# Antibody Fv swaps against a Burkholderiales ABM domain-containing protein

Target, an ABM domain-containing protein from Burkholderiales: MITFVRRVRMRNGHFDEALRLLRQRVDYLWDQHGLKLELKIRFGGPVGEVALVSHHRDAAELEHLRQKLMFDAGSNQLLRALSEVTLAGETRDEIWMD

Starting Fv, numbered sequentially along each chain: VH: EVQLQQSGAELVKPGASVKLSCTASGFVLLIESIHWVKQRPEKGLEWIGRIFPEKGNTKYDPKFQDKATITADTSSNTAYLQLSSLTSEDTAVYYCAGVFETAFGYWGQGTTLTVSS VL: DIQMTQSPASLSASVGETVTITCRASGNVFIGLAWYQQKQGKSPQLLVYNTDNLADGVPSRFSGSGSGTQYSLKINSLQPEDFGSYYCQHNFLLPWTFGGGTKLEIK

Co-folded model of the target and the binder:
């Protein structure tokens, strides 16, 4: 079992738009790829930090998904829209194993 | 090459149920989801719902939520559309479709359903 | 849910003319817009995906454009085989709704 976590920092003054776009990305991944991605808002950490969490059977399943999303034009356009309301230098990916 | 082969025409009575099938062949690994689309005579296309056969998860347009049930059998590469409590409004051609580049690039030939007394 | 408003509902044009069909989405669909052609008695066939990409085998006289909520299909130099029905569809978030269709008749 693999847990993937992407931590994202929303840009000050853009929290409403960033949260709306992040929710759209969660819904898009569910609708297009059947991926359940959980959006969590962090308490007690950097202001405006959120986490996107998903669970995968193994590293191969996660890698297959990453390759599909790399070439998914709709996903990429959502990421481009998010880049205007998030701090790219603050995005961090974590992979946790059981 | 991907081909979607649908079951043959159906003539059924009001109140009955029917189960339509859609079998994928060729490079079936290119199709991860199967969608169903309804078209009534002189009407447009209506999206009904979709399934990811491997995981079995479904989603429906709300207006079909109580009418349609989509299932799949991965061992036969076949998806099914079951329609219940049939009325004359269910008379239509039903298409299955597979996704290419986020759009429906693969279509079955259609199954005509006629609901008549 | 996002609804598609397609216009015109019907259109007559002569061979060699250029026509444009439009779709308006009730919300932003980004690039997630497709166009289909349907000949009478046949399944729909994909013409354009991701707003402006031509599907394999589609003649270059077809082109798609748009962004946000406004999208168009343009057919340059109409040919006799272009008559039929045309549908737009968004494929951003489910449900993936279709426009009402445009019946193109060649004079």
């Amino acid at each position: 079992m693999i847990t993937f976590v992407r931590r994202v920092r929303m840009r000050n003054g853009h929290f409403d738009e960033a949260l709306r776009l992040l929710r759209q990305r969660v819904d898009y991944l569910w609708d297009q790829h059947g991926l359940k991605l959980e959006l969590k808002i962090r308490f007690g950490g950097p202001v405006g930090e959120v986490a996107l969490v998903s669970h995968h059977r193994d590293a191969a399943e996660l890698e297959h998904l990453r390759q599909k999303l790399m070439f998914d034009a709709g996903s990429n356009q959502l990421l481009r829209a998010l880049s205007e309301v998030t701090l790219a230098g603050e995005t961090r990916d974590e992979i946790w194993m059981d | 090459e991907v081909q979607l082969q649908q079951s043959g025409a159906e003539l059924v009575k009001p109140g009955a149920s029917v189960k339509l099938s859609c079998t994928a062949s060729g490079f079936v690994l290119l199709i991860e989801s199967i969608h169903w689309v309804k078209q009534r005579p002189e009407k447009g296309l209506e999206w009904i719902g979709r399934i990811f056969p491997e995981k079995g998860n479904t989603k429906y347009d709300p207006k079909f939520q109580d009418k349609a049930t989509i299932t799949a059998d991965t061992s036969s590469n076949t998806a099914y559309l079951q329609l219940s409590s049939l009325t004359s409004e269910d008379t239509a051609v039903y298409y299955c479709a597979g996704v290419f580049e986020t759009a429906f690039g693969y279509w079955g030939q259609g199954t005509t359903l006629t609901v008549s007394s | 849910d996002i609804q598609m408003t397609q216009s015109p509902a019907s259109l007559s044009a002569s061979v060699g003319e250029t026509v444009t069909i439009t779709c308006r989405a009730s919300g932003n669909v980004f690039i997630g817009l497709a166009w289909y052609q349907q000949k009478q008695g046949k399944s729909p066939q994909l013409l354009v995906y991701n707003t402006d990409n031509l599907a394999d085998g589609v003649p270059s006289r077809f082109s798609g454009s748009g962004s946000g909520t406004q999208y168009s299909l343009k057919i340059n130099s109409l040919q006799p085989e272009d008559f039929g029905s045309y549908y737009c569809q968004h494929n951003f978030l489910l449900p993936w709704t279709f426009g009402g269709g445009t019946k193109l008749e060649i004079k």

Every structure and every effect on binding below was predicted computationally, not measured.

## Light-chain Trp96→Leu

With Trp96→Leu, predicted target engagement improved relative to the starting design. In CDR-L3, the tryptophan had rested against target Gln32, which the leucine only grazed. Heavy-chain Thr102 now met Gln32, while light-chain Ile31 lost its contact with target Ala73 and its backbone hydrogen bond to Gln77. The rigid indole may have fitted poorly beside Gln32, though the contacts did not clearly explain the gain. This candidate became the current lead.

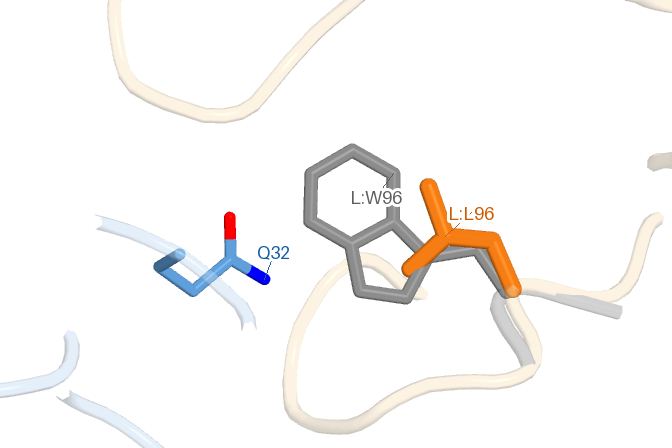
Light-chain Trp96→Leu beside target Gln32, with the old side chain in gray, the new one in orange and target residues in blue. Here and below, any dashes link polar atoms that lie close in one sampled model; the discussion ignores those that don't recur across predictions.

## Light-chain Leu94→Asp

Leu94→Asp was predicted to weaken binding greatly. This CDR-L3 leucine had lain against target Asp31 and hydrogen-bonded to it through its backbone. The candidate could not be placed reliably on the target. A carboxylate next to Asp31, with no added positive charge to offset it, was plausibly repelled. The swap was dropped.

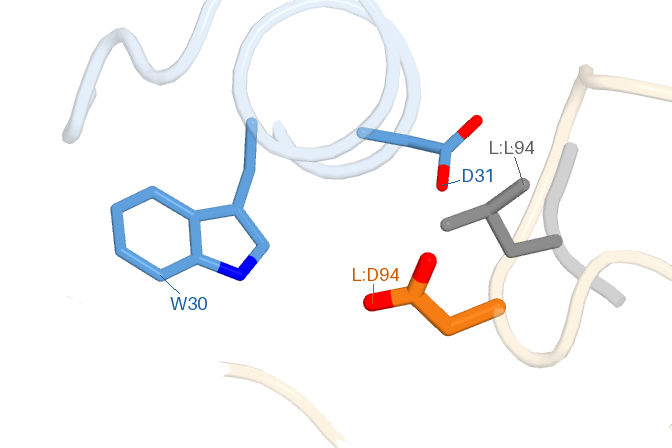
Light-chain Leu94→Asp with target Trp30 and Asp31.

## Light-chain Asn50→Phe/Leu93→Ala

Asn50→Phe/Leu93→Ala was flagged for a large predicted loss of affinity. Asn50 in CDR-L2 had touched target Ala73, and Leu93 in CDR-L3 had covered target Asp27 and Tyr28. No dependable binding mode emerged. Alanine would leave much of that helical surface uncovered, but the two swaps could not be judged separately. Neither was kept.

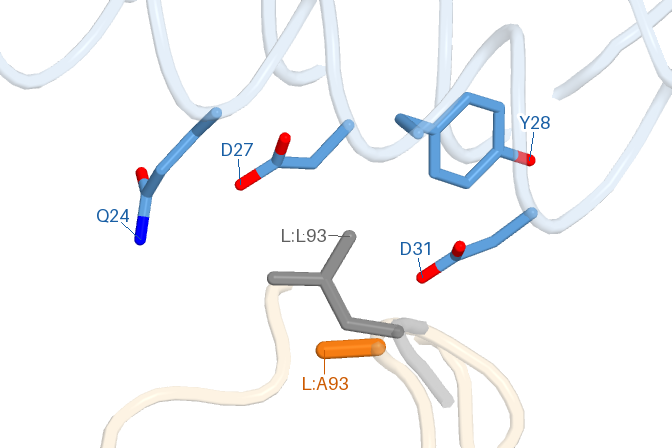
Light-chain Leu93→Ala, laid onto the earlier design's pose, with target Gln24, Asp27, Tyr28 and Asp31.

## Heavy-chain Phe52→Thr

Set against Phe52→Thr, the current lead was expected to be much the better binder. The CDR-H2 phenylalanine had spread across target Gln32, His33 and Gly34, where a helix gives way to a loop. With threonine, the model settled on no trustworthy complex. A short, polar side chain probably could not replace that broad, flat face, so Phe52 stayed.

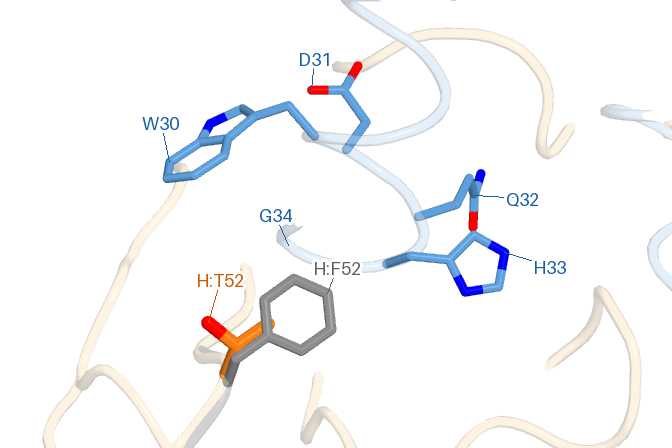
Heavy-chain Phe52→Thr, laid onto the earlier design's pose, with target Trp30 through Gly34.

## Heavy-chain Phe52→Ile

The Phe52→Ile candidate probably bound far worse than the current lead, according to the prediction. Isoleucine reached target His33 but gave up the ring's contacts with Gln32 and Gly34, and heavy-chain Thr102 also came away from Gln32. Hydrophobicity alone seemed insufficient here, with the ring's shape and reach mattering too. The swap was discarded.

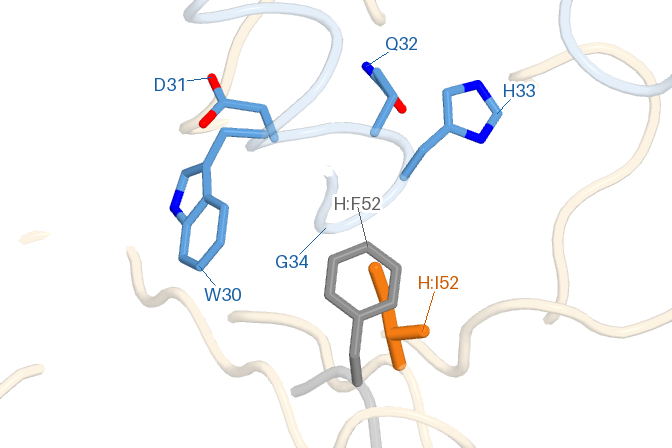
Heavy-chain Phe52→Ile with target Trp30 through Gly34.

## Heavy-chain Glu54→Asp/Asn57→Gln

With Glu54→Asp/Asn57→Gln, modelled engagement fell far below that of the current lead. Both positions lay in CDR-H2, where Glu54 had made no consistent target contact and Asn57 had leaned on target Trp30. The candidate's placement was uncertain. A longer amide might have fitted badly against Trp30, or the shorter acid might have disturbed the loop. Both chemically conservative swaps were set aside.

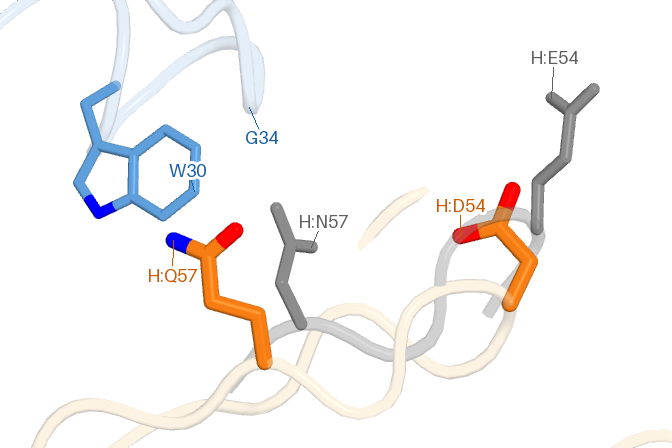
Heavy-chain Glu54→Asp/Asn57→Gln with target Trp30 and Gly34.

## Light-chain Leu94→Phe

Leu94→Phe was computed to weaken binding sharply. No credible complex formed to preserve the leucine's side-chain contact and backbone hydrogen bond with target Asp31. Phenylalanine added no charge, so bulk was the likelier problem: a ring may have crowded the close approach that the backbone bond needed. The current lead stood.

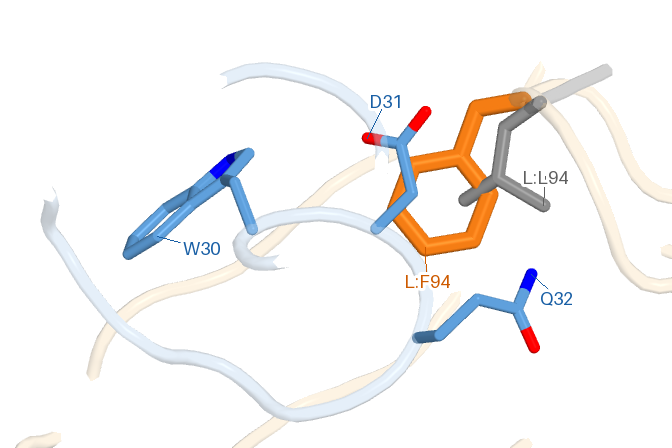
Light-chain Leu94→Phe with target Trp30, Asp31 and Gln32.

## Heavy-chain Arg50→Lys/Phe52→Tyr

Arg50→Lys/Phe52→Tyr drew a flag for a steep drop in predicted affinity. Arg50 in CDR-H2 had hydrogen-bonded to the backbone of target Trp30 and Asp31, beside the stretch covered by Phe52. The model found no convincing arrangement for the candidate. Lysine kept the charge but lacked arginine's fan of hydrogen-bond donors, while tyrosine added a hydroxyl. Either could have been responsible, and neither was carried forward.

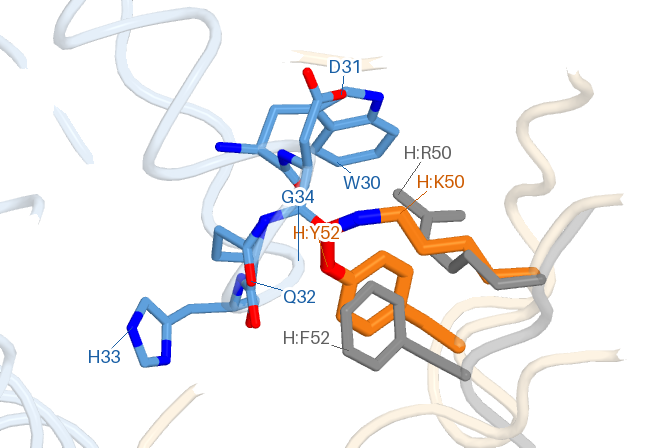
Heavy-chain Arg50→Lys/Phe52→Tyr with target Trp30 through Gly34.

## Heavy-chain Phe52→Tyr

Had Phe52→Tyr been adopted alone, the design was predicted to fall far short of the current lead. The ring's fit over target Gln32, His33 and Gly34 gave way to an unresolved pose. Tyrosine was thus enough for a large loss, leaving the effect of Lys50 unknown. Its hydroxyl may have been awkward to accommodate on this closely fitted surface. Phe52 was retained.

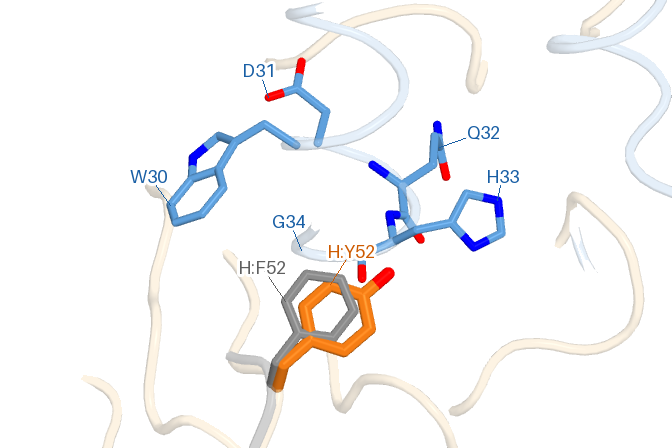
Heavy-chain Phe52→Tyr, laid onto the earlier design's pose, with target Trp30 through Gly34.

## Light-chain Asn50→Tyr

The Asn50→Tyr candidate probably bound about as well as the current lead, by prediction. Tyrosine kept the contact with target Ala73 and added hydrogen bonds to Asp72 and the Ala73 backbone. These may only have replaced bonds to water. Tolerance of a ring here hinted that Ala93 had caused the earlier paired loss, although Phe50 was never tested alone. The current lead kept Asn50.

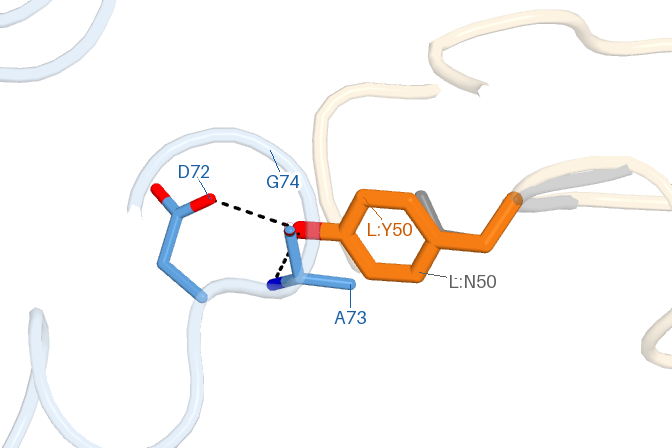
Light-chain Asn50→Tyr with target Asp72, Ala73 and Gly74.

## Light-chain Leu94→Asp/Leu96→Arg

With Leu94→Asp/Leu96→Arg, predicted engagement rose above that of the current lead. Where Leu96 had scarcely reached target Gln32, arginine hydrogen-bonded to it and to the backbone of target Asp31. Asp94 kept the leucine's contact and backbone bond with Asp31, despite bringing like charges together. Heavy-chain Arg50 traded its bond to the Asp31 backbone for a salt bridge with that residue. Heavy-chain Phe52 also reached Asp31, and light-chain Ile31 regained target Ala73.

Asp94 alone had fared very poorly, so Arg96 appeared to compensate, plausibly by offsetting the clustered negative charge. Whether Asp94 added anything remained unknown, since Arg96 was never tried without it. Both swaps entered the current lead.

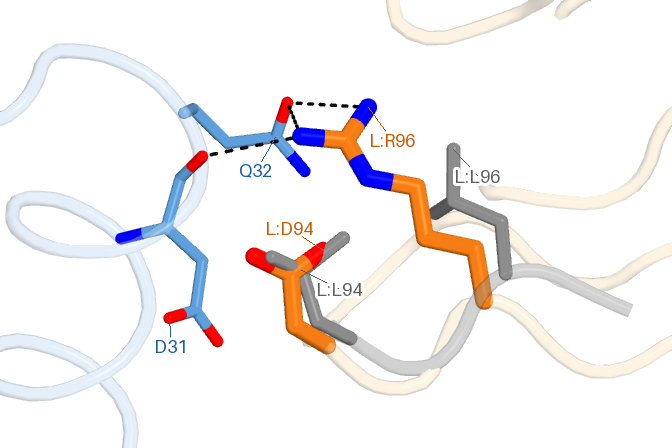
Light-chain Leu94→Asp/Leu96→Arg with target Asp31 and Gln32.

## Light-chain Gly32→Leu

Gly32→Leu was predicted to strengthen binding. The CDR-L1 glycine had made no lasting target contact, whereas leucine nestled against target Tyr28, Ala73 and Gly74. Neighbouring light-chain Ile31 lost its Ala73 contact and a backbone bond to target Gln77, and heavy-chain Arg50 lost its bond to the target Trp30 backbone. Filling the space between the target's helices with a nonpolar side chain apparently outweighed those losses. The candidate became the current lead.

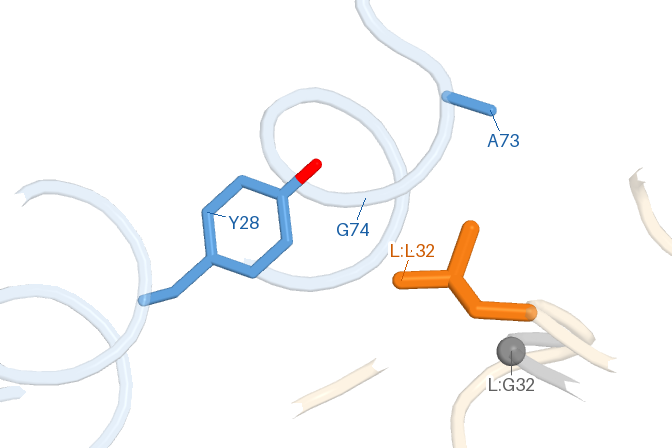
Light-chain Gly32→Leu with target Tyr28, Ala73 and Gly74.

## Heavy-chain Phe52→Tyr/light-chain Phe30→Ser

Phe52→Tyr/Phe30→Ser was flagged for a major loss of computed affinity. Tyr52 still covered target Gln32 through Gly34, and it hydrogen-bonded to the backbone of Asp31, Gln32 and His33, but no longer lay snugly against Asp31. In CDR-L1, serine kept the phenylalanine's contact with target Gln77 but lost Leu78. Tyr52 had already done badly in an earlier background, so the cost of uncovering Leu78 could not be separated out. Both swaps were dropped.

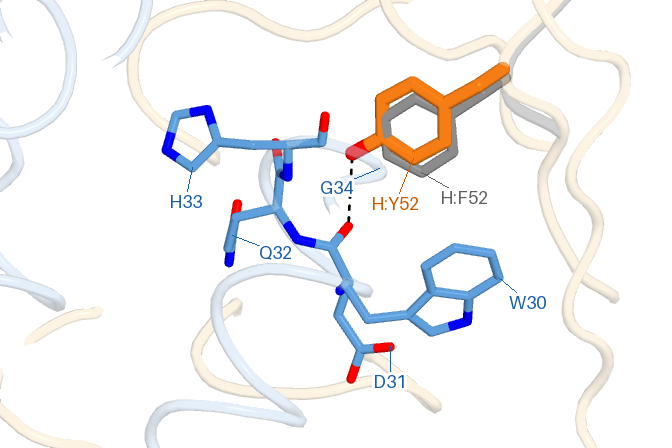
Heavy-chain Phe52→Tyr with target Trp30 through Gly34.

## Light-chain Phe92→Glu

Compared with Phe92→Glu, the current lead was expected to remain by far the stronger binder. The CDR-L3 ring had sat against target Gln24, Tyr28 and Leu78. Glutamate stayed against Gln24, hydrogen-bonded to it and made a backbone bond to target Gln32, but abandoned Tyr28 and Leu78. Light-chain Phe30 gained target Gln24, while light-chain Leu32 lost target Ala73. The polar bonds seemed a poor exchange for nonpolar burial, and Phe92 stayed.

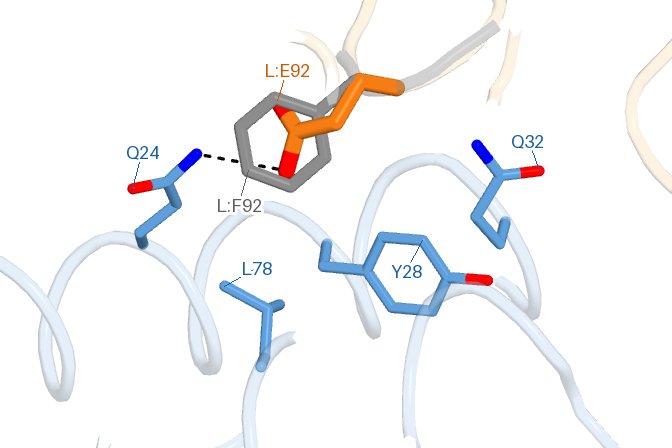
Light-chain Phe92→Glu with target Gln24, Tyr28, Gln32 and Leu78.

## Heavy-chain Val99→Thr/light-chain Phe92→Tyr

The Val99→Thr/Phe92→Tyr candidate probably bound worse than the current lead in the model. Position 99 in CDR-H3 made no regular target contact with either side chain. Tyr92 preserved the ring's contacts with target Gln24, Tyr28 and Leu78, adding a hydrogen bond to Gln24 and a backbone bond to Gln32. These contacts did not explain the decline. Burying a hydroxyl may have been costly, or Thr99 may have unsettled its loop. Neither swap was kept.

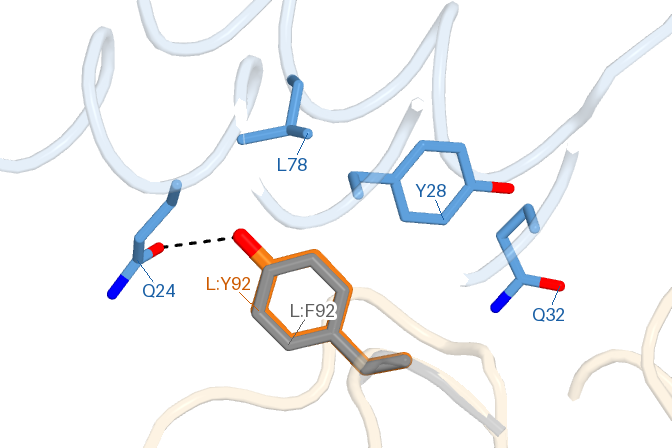
Light-chain Phe92→Tyr with target Gln24, Tyr28, Gln32 and Leu78.

## Final design and target preferences

The best design overall carried light-chain Gly32→Leu/Leu94→Asp/Trp96→Arg and an unchanged heavy chain. It was predicted to bind far better than the start, through a confidently modelled interface.

Final sequence: VH: EVQLQQSGAELVKPGASVKLSCTASGFVLLIESIHWVKQRPEKGLEWIGRIFPEKGNTKYDPKFQDKATITADTSSNTAYLQLSSLTSEDTAVYYCAGVFETAFGYWGQGTTLTVSS VL: DIQMTQSPASLSASVGETVTITCRASGNVFILLAWYQQKQGKSPQLLVYNTDNLADGVPSRFSGSGSGTQYSLKINSLQPEDFGSYYCQHNFLDPRTFGGGTKLEIK

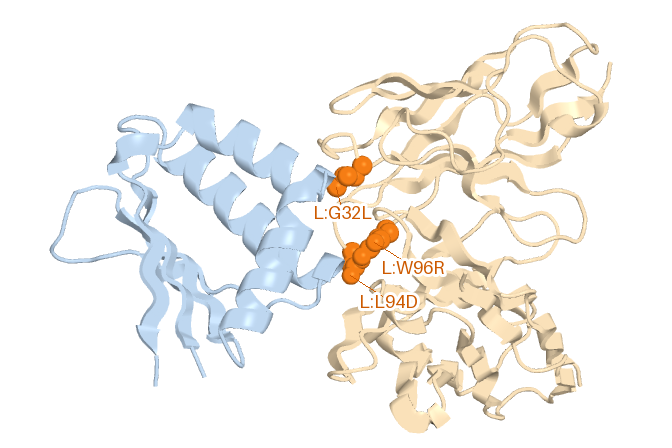
The final complex, with the target in pale blue, the binder in pale orange and side chains that differ from the start as orange spheres.

Around target Asp31 and Gln32, the predictions favored positive charge and hydrogen-bond donors. Heavy-chain Arg50 and Lys59 formed salt bridges with Asp31, while light-chain Arg96 bonded to its backbone and to Gln32. Heavy-chain Glu32 paired with target Lys68 and His33, though it was never varied.

Elsewhere they favored well-fitted nonpolar side chains: heavy-chain Phe52 across target Asp31 through Gly34, light-chain Phe92 against Gln24, Tyr28 and Leu78, and light-chain Leu32 between Tyr28, Ala73 and Gly74. Light-chain Phe30 and Leu93 and heavy-chain Asn57 also lined the interface and looked worth keeping, although each was changed only in a pair.

The predictions argued against threonine, isoleucine or tyrosine at heavy-chain 52, glutamate at light-chain 92, and either phenylalanine or an uncompensated acid at light-chain 94. Extra hydrogen bonds did not by themselves improve predicted binding, and were least useful where they came at the cost of nonpolar contact.